Side-chain replacements in a minibinder against the RNA-binding protein KhpA

KhpA is a small bacterial RNA-binding protein. The site addressed here is a mostly helical surface, with a hydrophobic middle and arginines around its rim.

Target sequence: MKELIEYIAASLVDDPTQVRVRQEWVGGKARLELWVAKEDMGRIIGKSGRVANAMRVLLRVAAAREGKQATLDVMEPR

Starting binder, 85 residues: GTEEEIIIAEFNIFKKIFKALKKGLNGDVKEEFDLIKEFAEELAKVLMERAANGKKRSKDAGKNFKKFFKIILEVVLELFEMNKQ

Modelled complex:
Amino acid sequence: MKELIEYIAASLVDDPTQVRVRQEWVGGKARLELWVAKEDMGRIIGKSGRVANAMRVLLRVAAAREGKQATLDVMEPR
Amino acid sequence: GTEEEIIIAEFNIFKKIFKALKKGLNGDVKEEFDLIKEFAEELAKVLMERAANGKKRSKDAGKNFKKFFKIILEVVLELFEMNKQ
Repeated sequence: MKELIEYIAASLVDDPTQVRVRQEWVGGKARLELWVAKEDMGRIIGKSGRVANAMRVLLRVAAAREGKQATLDVMEPR
Repeated sequence: GTEEEIIIAEFNIFKKIFKALKKGLNGDVKEEFDLIKEFAEELAKVLMERAANGKKRSKDAGKNFKKFFKIILEVVLELFEMNKQ
């Protein structure tokens, strides 16, 4: 799950060295937090958030194949 | 270049499979399929731009897209099985 999101984000962004994914467990569900460089936020979110939403669908299905539930948050850059 | 040819070929295969599977789905899941298609298009554009521009990461663009294509296809098939009529 974490590795999937890391791989996707690193492939999309111009600066993969700033890609970070944190996974934590909240109530038995995985919560994935994604950071990218500020200049890469537009590519990760996409028009009307559709790229981010696609990543959420991919994560949801990948987690379901493992018998798990997962969510993705794209975090504000620091 | 060869990397661009790989990406184009894999994306064309994806489009054919995607179109066939989408016909068998109800409306709620069609939107999620559209999101995945748009994602695959965006990824193909990004990787082709890198390959065309000779950037450092362009050497593996075709291999990266093949890995993504496999993952995306597995997800699309699973989503289809979970939601077929």

All structures and outcomes are computed, and nothing has been measured in the laboratory. The binder meets the target through its second and third helices and the loop between them. Each round makes replacements in the template, the best design so far, and is compared with it. Residues belong to the binder unless assigned to the target.

Round 1 introduces F39Q/N64L. F39 rests against target I8, V51, A54 and L58, while N64 has a backbone hydrogen bond with target Y7. The model predicts greatly impaired binding and cannot place the variant reliably. A polar glutamine in a hydrophobic patch is a plausible cause, although N64L may contribute.

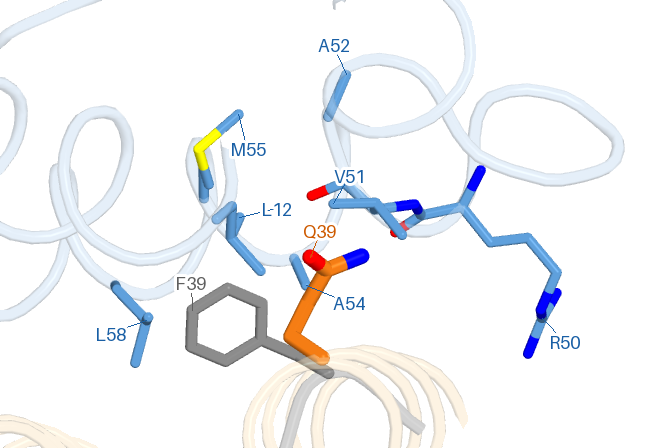
F39Q, laid onto the earlier design's pose near target V51, A54 and L58, with the old side chain gray, the new one orange and target residues blue. Each close-up shows one of several predicted models, with close polar atoms joined by dashes; some don't hold up in repeat predictions, and the text doesn't count them.

Round 2 tests E32M/E49R. E32 lies against target V57 and forms a salt bridge with target R60, whereas E49 only grazes target R43. This binder is predicted to underperform the template. M32 loses the salt bridge. R49 pairs with target D14 but brings positive charge near target R43, which loses its contact with V46. Both replacements probably suit the basic rim less well than glutamate.

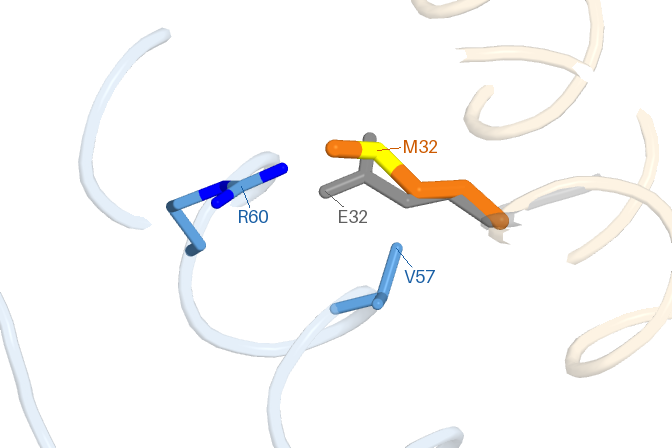
E32M with target V57 and R60.

Round 3 makes N64H/V75L. N64 has its backbone hydrogen bond with target Y7, and V75 contacts target L58 and V61. The computed effect on binding is favorable, and the variant becomes the template. H64 lies against target S11 and hydrogen-bonds to it, while L75 extends its reach to target L4 and A62. The longer leucine may fill the hydrophobic surface better, but either replacement could account for the gain.

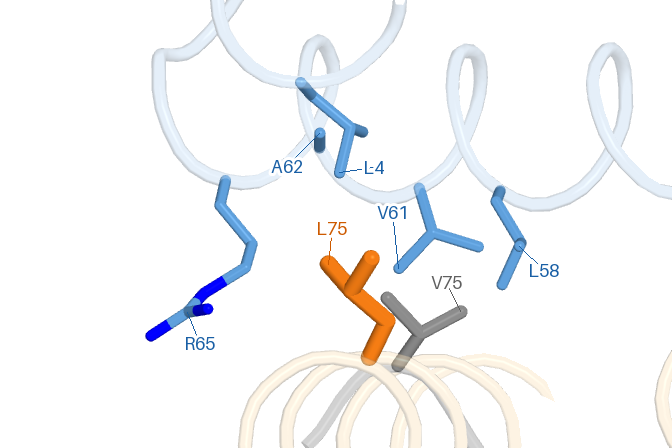
V75L with target L4, L58, V61 and A62.

Round 4 combines F39I/L47M/F68L. In the template, F39 contacts target I8, L12, A54 and L58, L47 brushes target S11, and F68 covers target Y7, I8 and S11. With these replacements, binding is expected to improve, and all three are carried forward. I39 sits against target L12, V51 and A54, M47 remains peripheral, and L68 keeps only target Y7. E42 gains contact with target L12 and I72 with target L58, although H64 leaves target S11 and R50 loses its hydrogen bond to the target L12 backbone. Smaller aliphatic side chains may let the helices settle differently against the target.

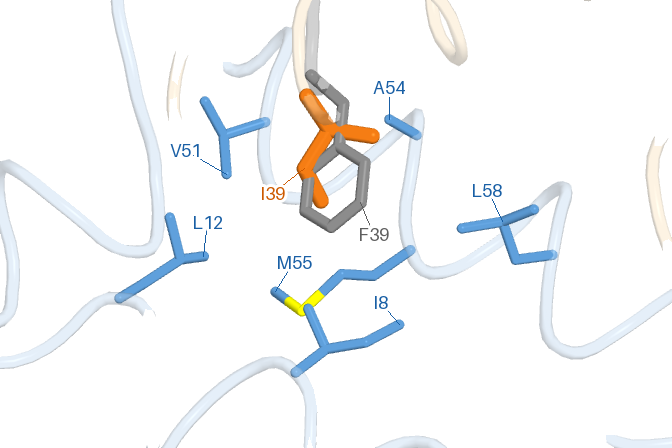
F39I with target I8, L12, V51, A54 and L58.

Round 5 introduces L35F/E74W. L35 contacts target R50, N53 and A54, and E74 forms a salt bridge with target R65. Modelled binding is greatly impaired. F35 keeps the same partners, while W74 touches target R65 without pairing with its charge. E78 takes up that salt bridge but leaves target V61. The lost acid or the added bulk could be responsible.

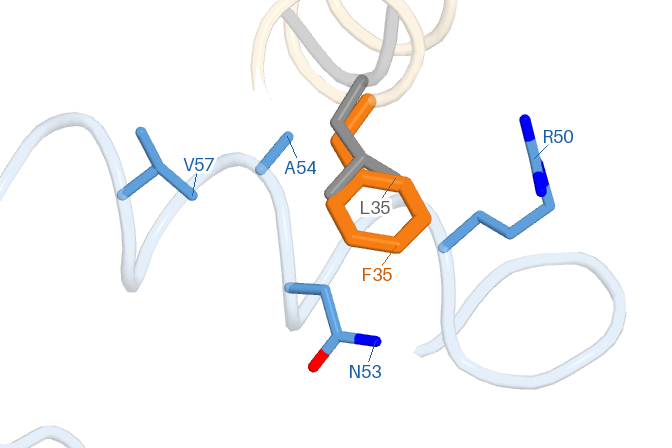
L35F with target R50, N53 and A54.

Round 6 tests E32P/K67E. E32 contacts target V57 and pairs with target R60, and K67 lies along target Y7. The variant falls far behind the template in predicted binding, with no dependable bound structure. Proline removes the salt bridge and may distort the second helix, though the charge reversal at position 67 cannot be excluded.

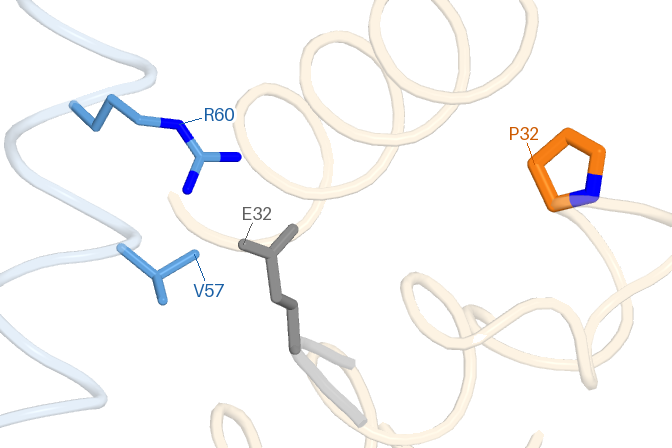
E32P, laid onto the earlier design's pose, with target V57 and R60.

Round 7 makes R50Y/H64M. Binder R50 hydrogen-bonds to the backbone of target S11 and V13, while H64 now only skims target Y7. The predicted effect on binding is unfavorable. Y50 keeps only the bond to target V13, and M64 makes little contact. V46 also loses target R43, and I72 loses target L58. Arginine, with several hydrogen-bond donors, probably serves this stretch of backbone better than tyrosine.

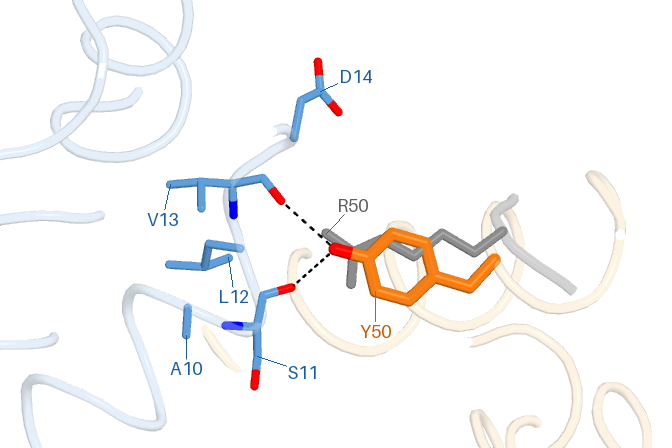
R50Y with target S11, L12 and V13.

Round 8 combines E32F/E42Y/R50K. E32 pairs with target R60, E42 contacts target L12, and binder R50 bonds to the target backbone at S11 and V13. Binding is expected to weaken sharply, and the model finds no reliable arrangement. Losing two acids near the basic rim, together with the arginine's branched donor group, may explain this.

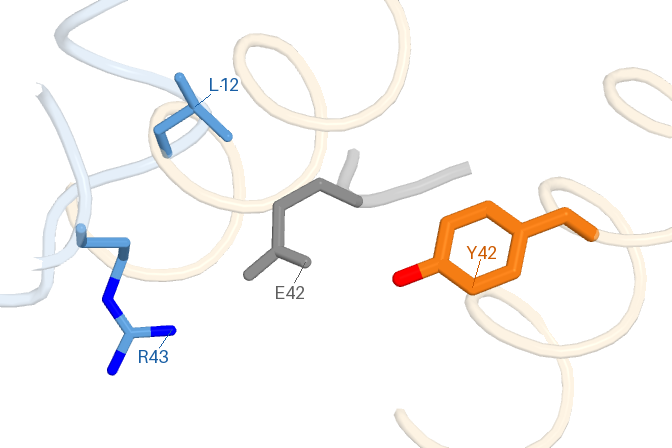
E42Y, laid onto the earlier design's pose, with target L12 and R43.

Round 9 introduces K45N/K66L, at positions with no steady target contact. The model predicts improved binding, and both replacements enter the template. Neither new residue contacts the target steadily, but H64 now lies against target Y7 and S11 and regains its hydrogen bond to the latter. The effect appears indirect, perhaps through helix positioning or reduced positive charge.

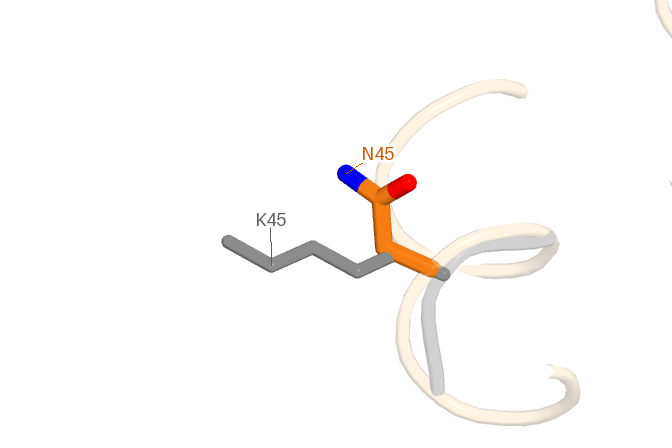
K45N, with no target residue close enough to be drawn.

Round 10 tests L35F/E38L/L79H. L35 contacts target R50, N53 and A54, E38 forms a salt bridge with target R50, and L79 touches target V61. This binder is predicted to underperform the template by a wide margin, and its position on the target is uncertain. Removing an acid and placing histidine beside a valine could each be costly. L35F also appeared in round 5, but never alone.

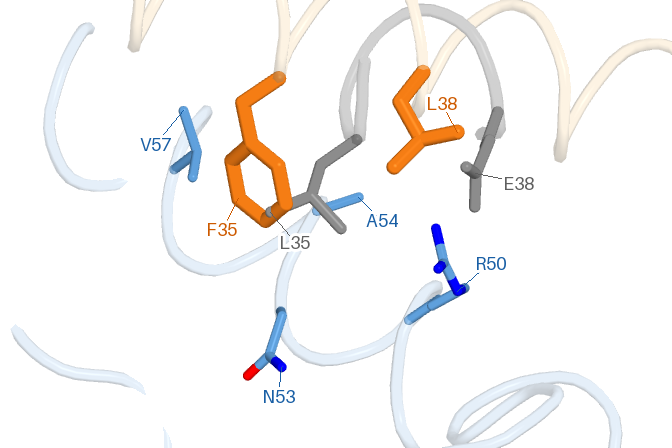
L35F/E38L with target R50, N53, A54 and V57.

Round 11 makes E38K/R57Q/M82Q. E38 pairs with target R50, and M82 grazes target V61 and A64. R57, in the loop, hydrogen-bonds to the backbone of target A10, V13 and D14 and rests on target P16. The computed effect on binding is unfavorable. K38 hardly reaches target R50, and neither glutamine holds a steady contact. The lost salt bridge and loop hydrogen bonds are the likely costs.

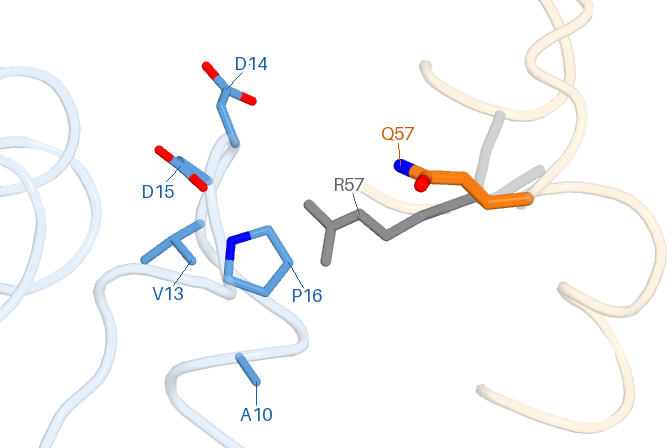
R57Q with target A10, V13, D14 and P16.

Round 12 combines L21M/E38D. L21, in the first helix, has no steady target contact, while E38 lies against target R50 and pairs with it. Binding is expected to stay about the same, and the template is retained. M21 remains outside the interface. D38 gives up the packing but keeps the salt bridge, suggesting that charge matters more here than length.

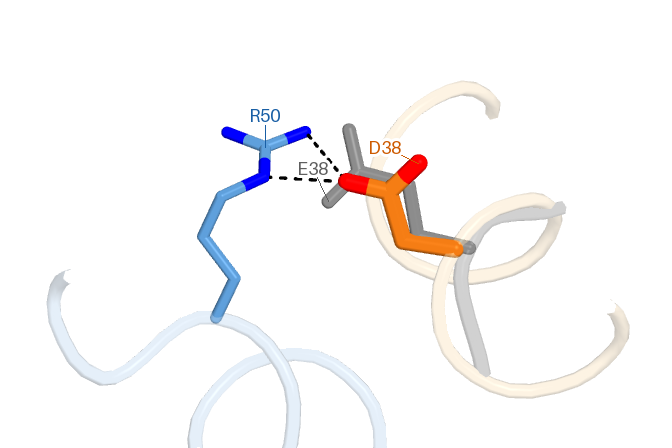
E38D with target R50.

Round 13 introduces I6K/E38D. I6 lies outside the interface in the first helix, and E38 pairs with target R50. Modelled binding is essentially unaltered, so neither replacement is kept. K6 makes no steady contact and D38 again holds the salt bridge, supporting the view that either acid serves.

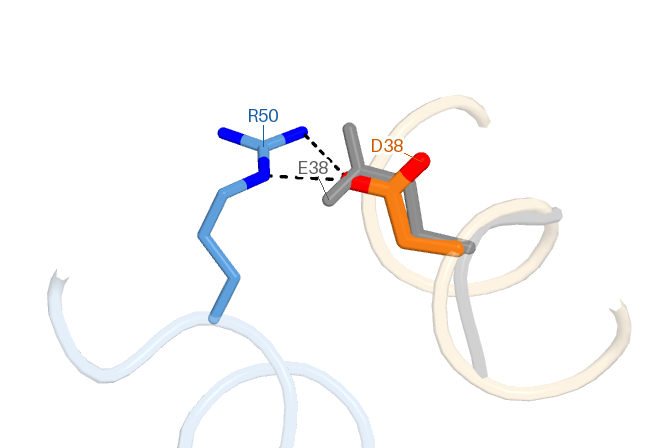
E38D with target R50.

Round 14 tests E31I/R57A. E31, initially paired with target R50, has no steady contact in this template, while R57 engages target A10, V13, D14 and P16. The variant trails the template in predicted binding. Neither I31 nor A57 holds a target contact. As in round 11, losing the loop arginine's hydrogen bonds is a likely cause, although the removed acid may also matter.

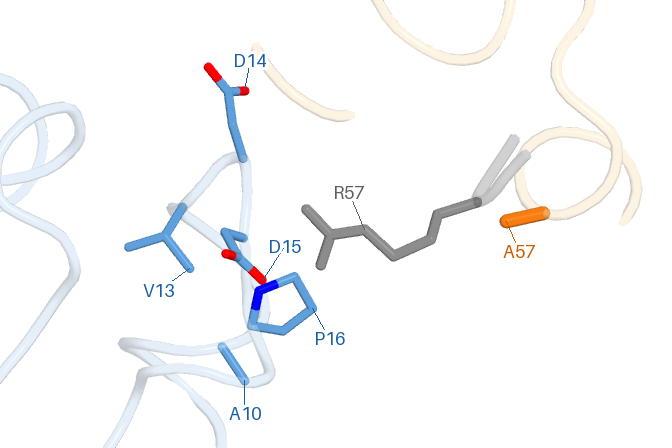
R57A with target A10, V13, D14 and P16.

Round 15 makes D34L/L43N/I71T. D34 brushes target R50, L43 contacts target S11 and L12, and I71 lies against target Y7. The predicted effect on binding is strongly unfavorable. L34 has no steady contact, N43 keeps only target L12, and T71 merely grazes target L4. I39 gains target I8, but H64 loses target Y7 and S11. Smaller, polar side chains at 43 and 71 probably loosen the hydrophobic interface.

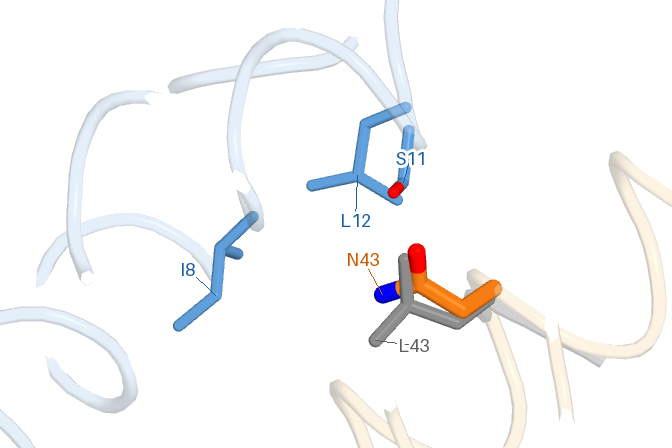
L43N with target I8, S11 and L12.

Round 16 combines I36V/E38Q/R50H. I36 contacts target V57 and L58, E38 pairs with target R50, and binder R50 bonds to the target backbone at S11 and V13. Binding is expected to weaken. V36 keeps its partners, Q38 touches target R50 without a salt bridge, and H50 only skims target D14. V46 again loses target R43. The missing polar interactions seem the likelier cause.

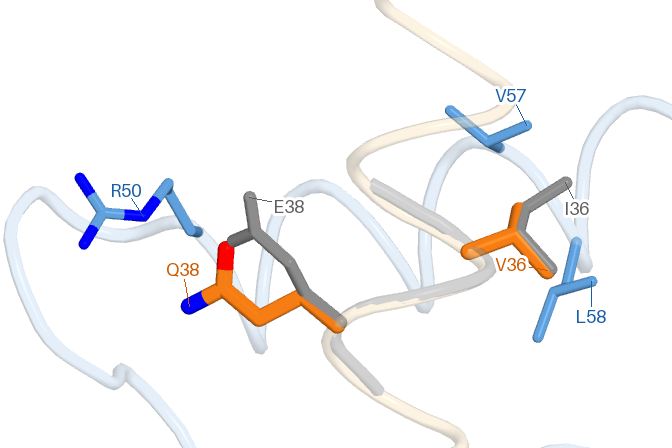
I36V/E38Q with target R50, V57 and L58.

The best design is the template from round 9, carrying F39I/K45N/L47M/N64H/K66L/F68L/V75L. It is predicted to bind far better than the starting binder, with a confidently modelled interface.

Final sequence: GTEEEIIIAEFNIFKKIFKALKKGLNGDVKEEFDLIKEIAEELANVMMERAANGKKRSKDAGKHFLKLFKIILELVLELFEMNKQ

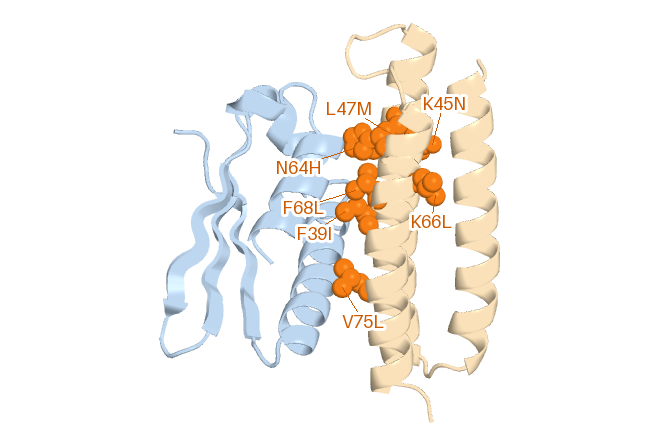
The final complex, with the target pale blue, the binder pale orange and side chains that differ from the start as orange spheres.

The predictions favor an aliphatic center, with binder positions 35, 36, 39, 43, 68, 71, 72 and 75 covering target L4, Y7, I8, L12, V51, A54, V57, L58 and V61. Around it, they favor acids at 32, 38, 42 and 74, facing target R60, R50, R43 and R65 respectively, with aspartate or glutamate acceptable at 38. Arginines at 50 and 57 bond to the target backbone between A10 and D14, and histidine at 64 can bond to target S11.

Designs are predicted to fare worse when they put polar residues in the center, lose the acids that pair with the rim, replace either arginine, or carry phenylalanine at 35 or proline at 32. Every round changes several residues together, so these preferences are inferences rather than isolated effects.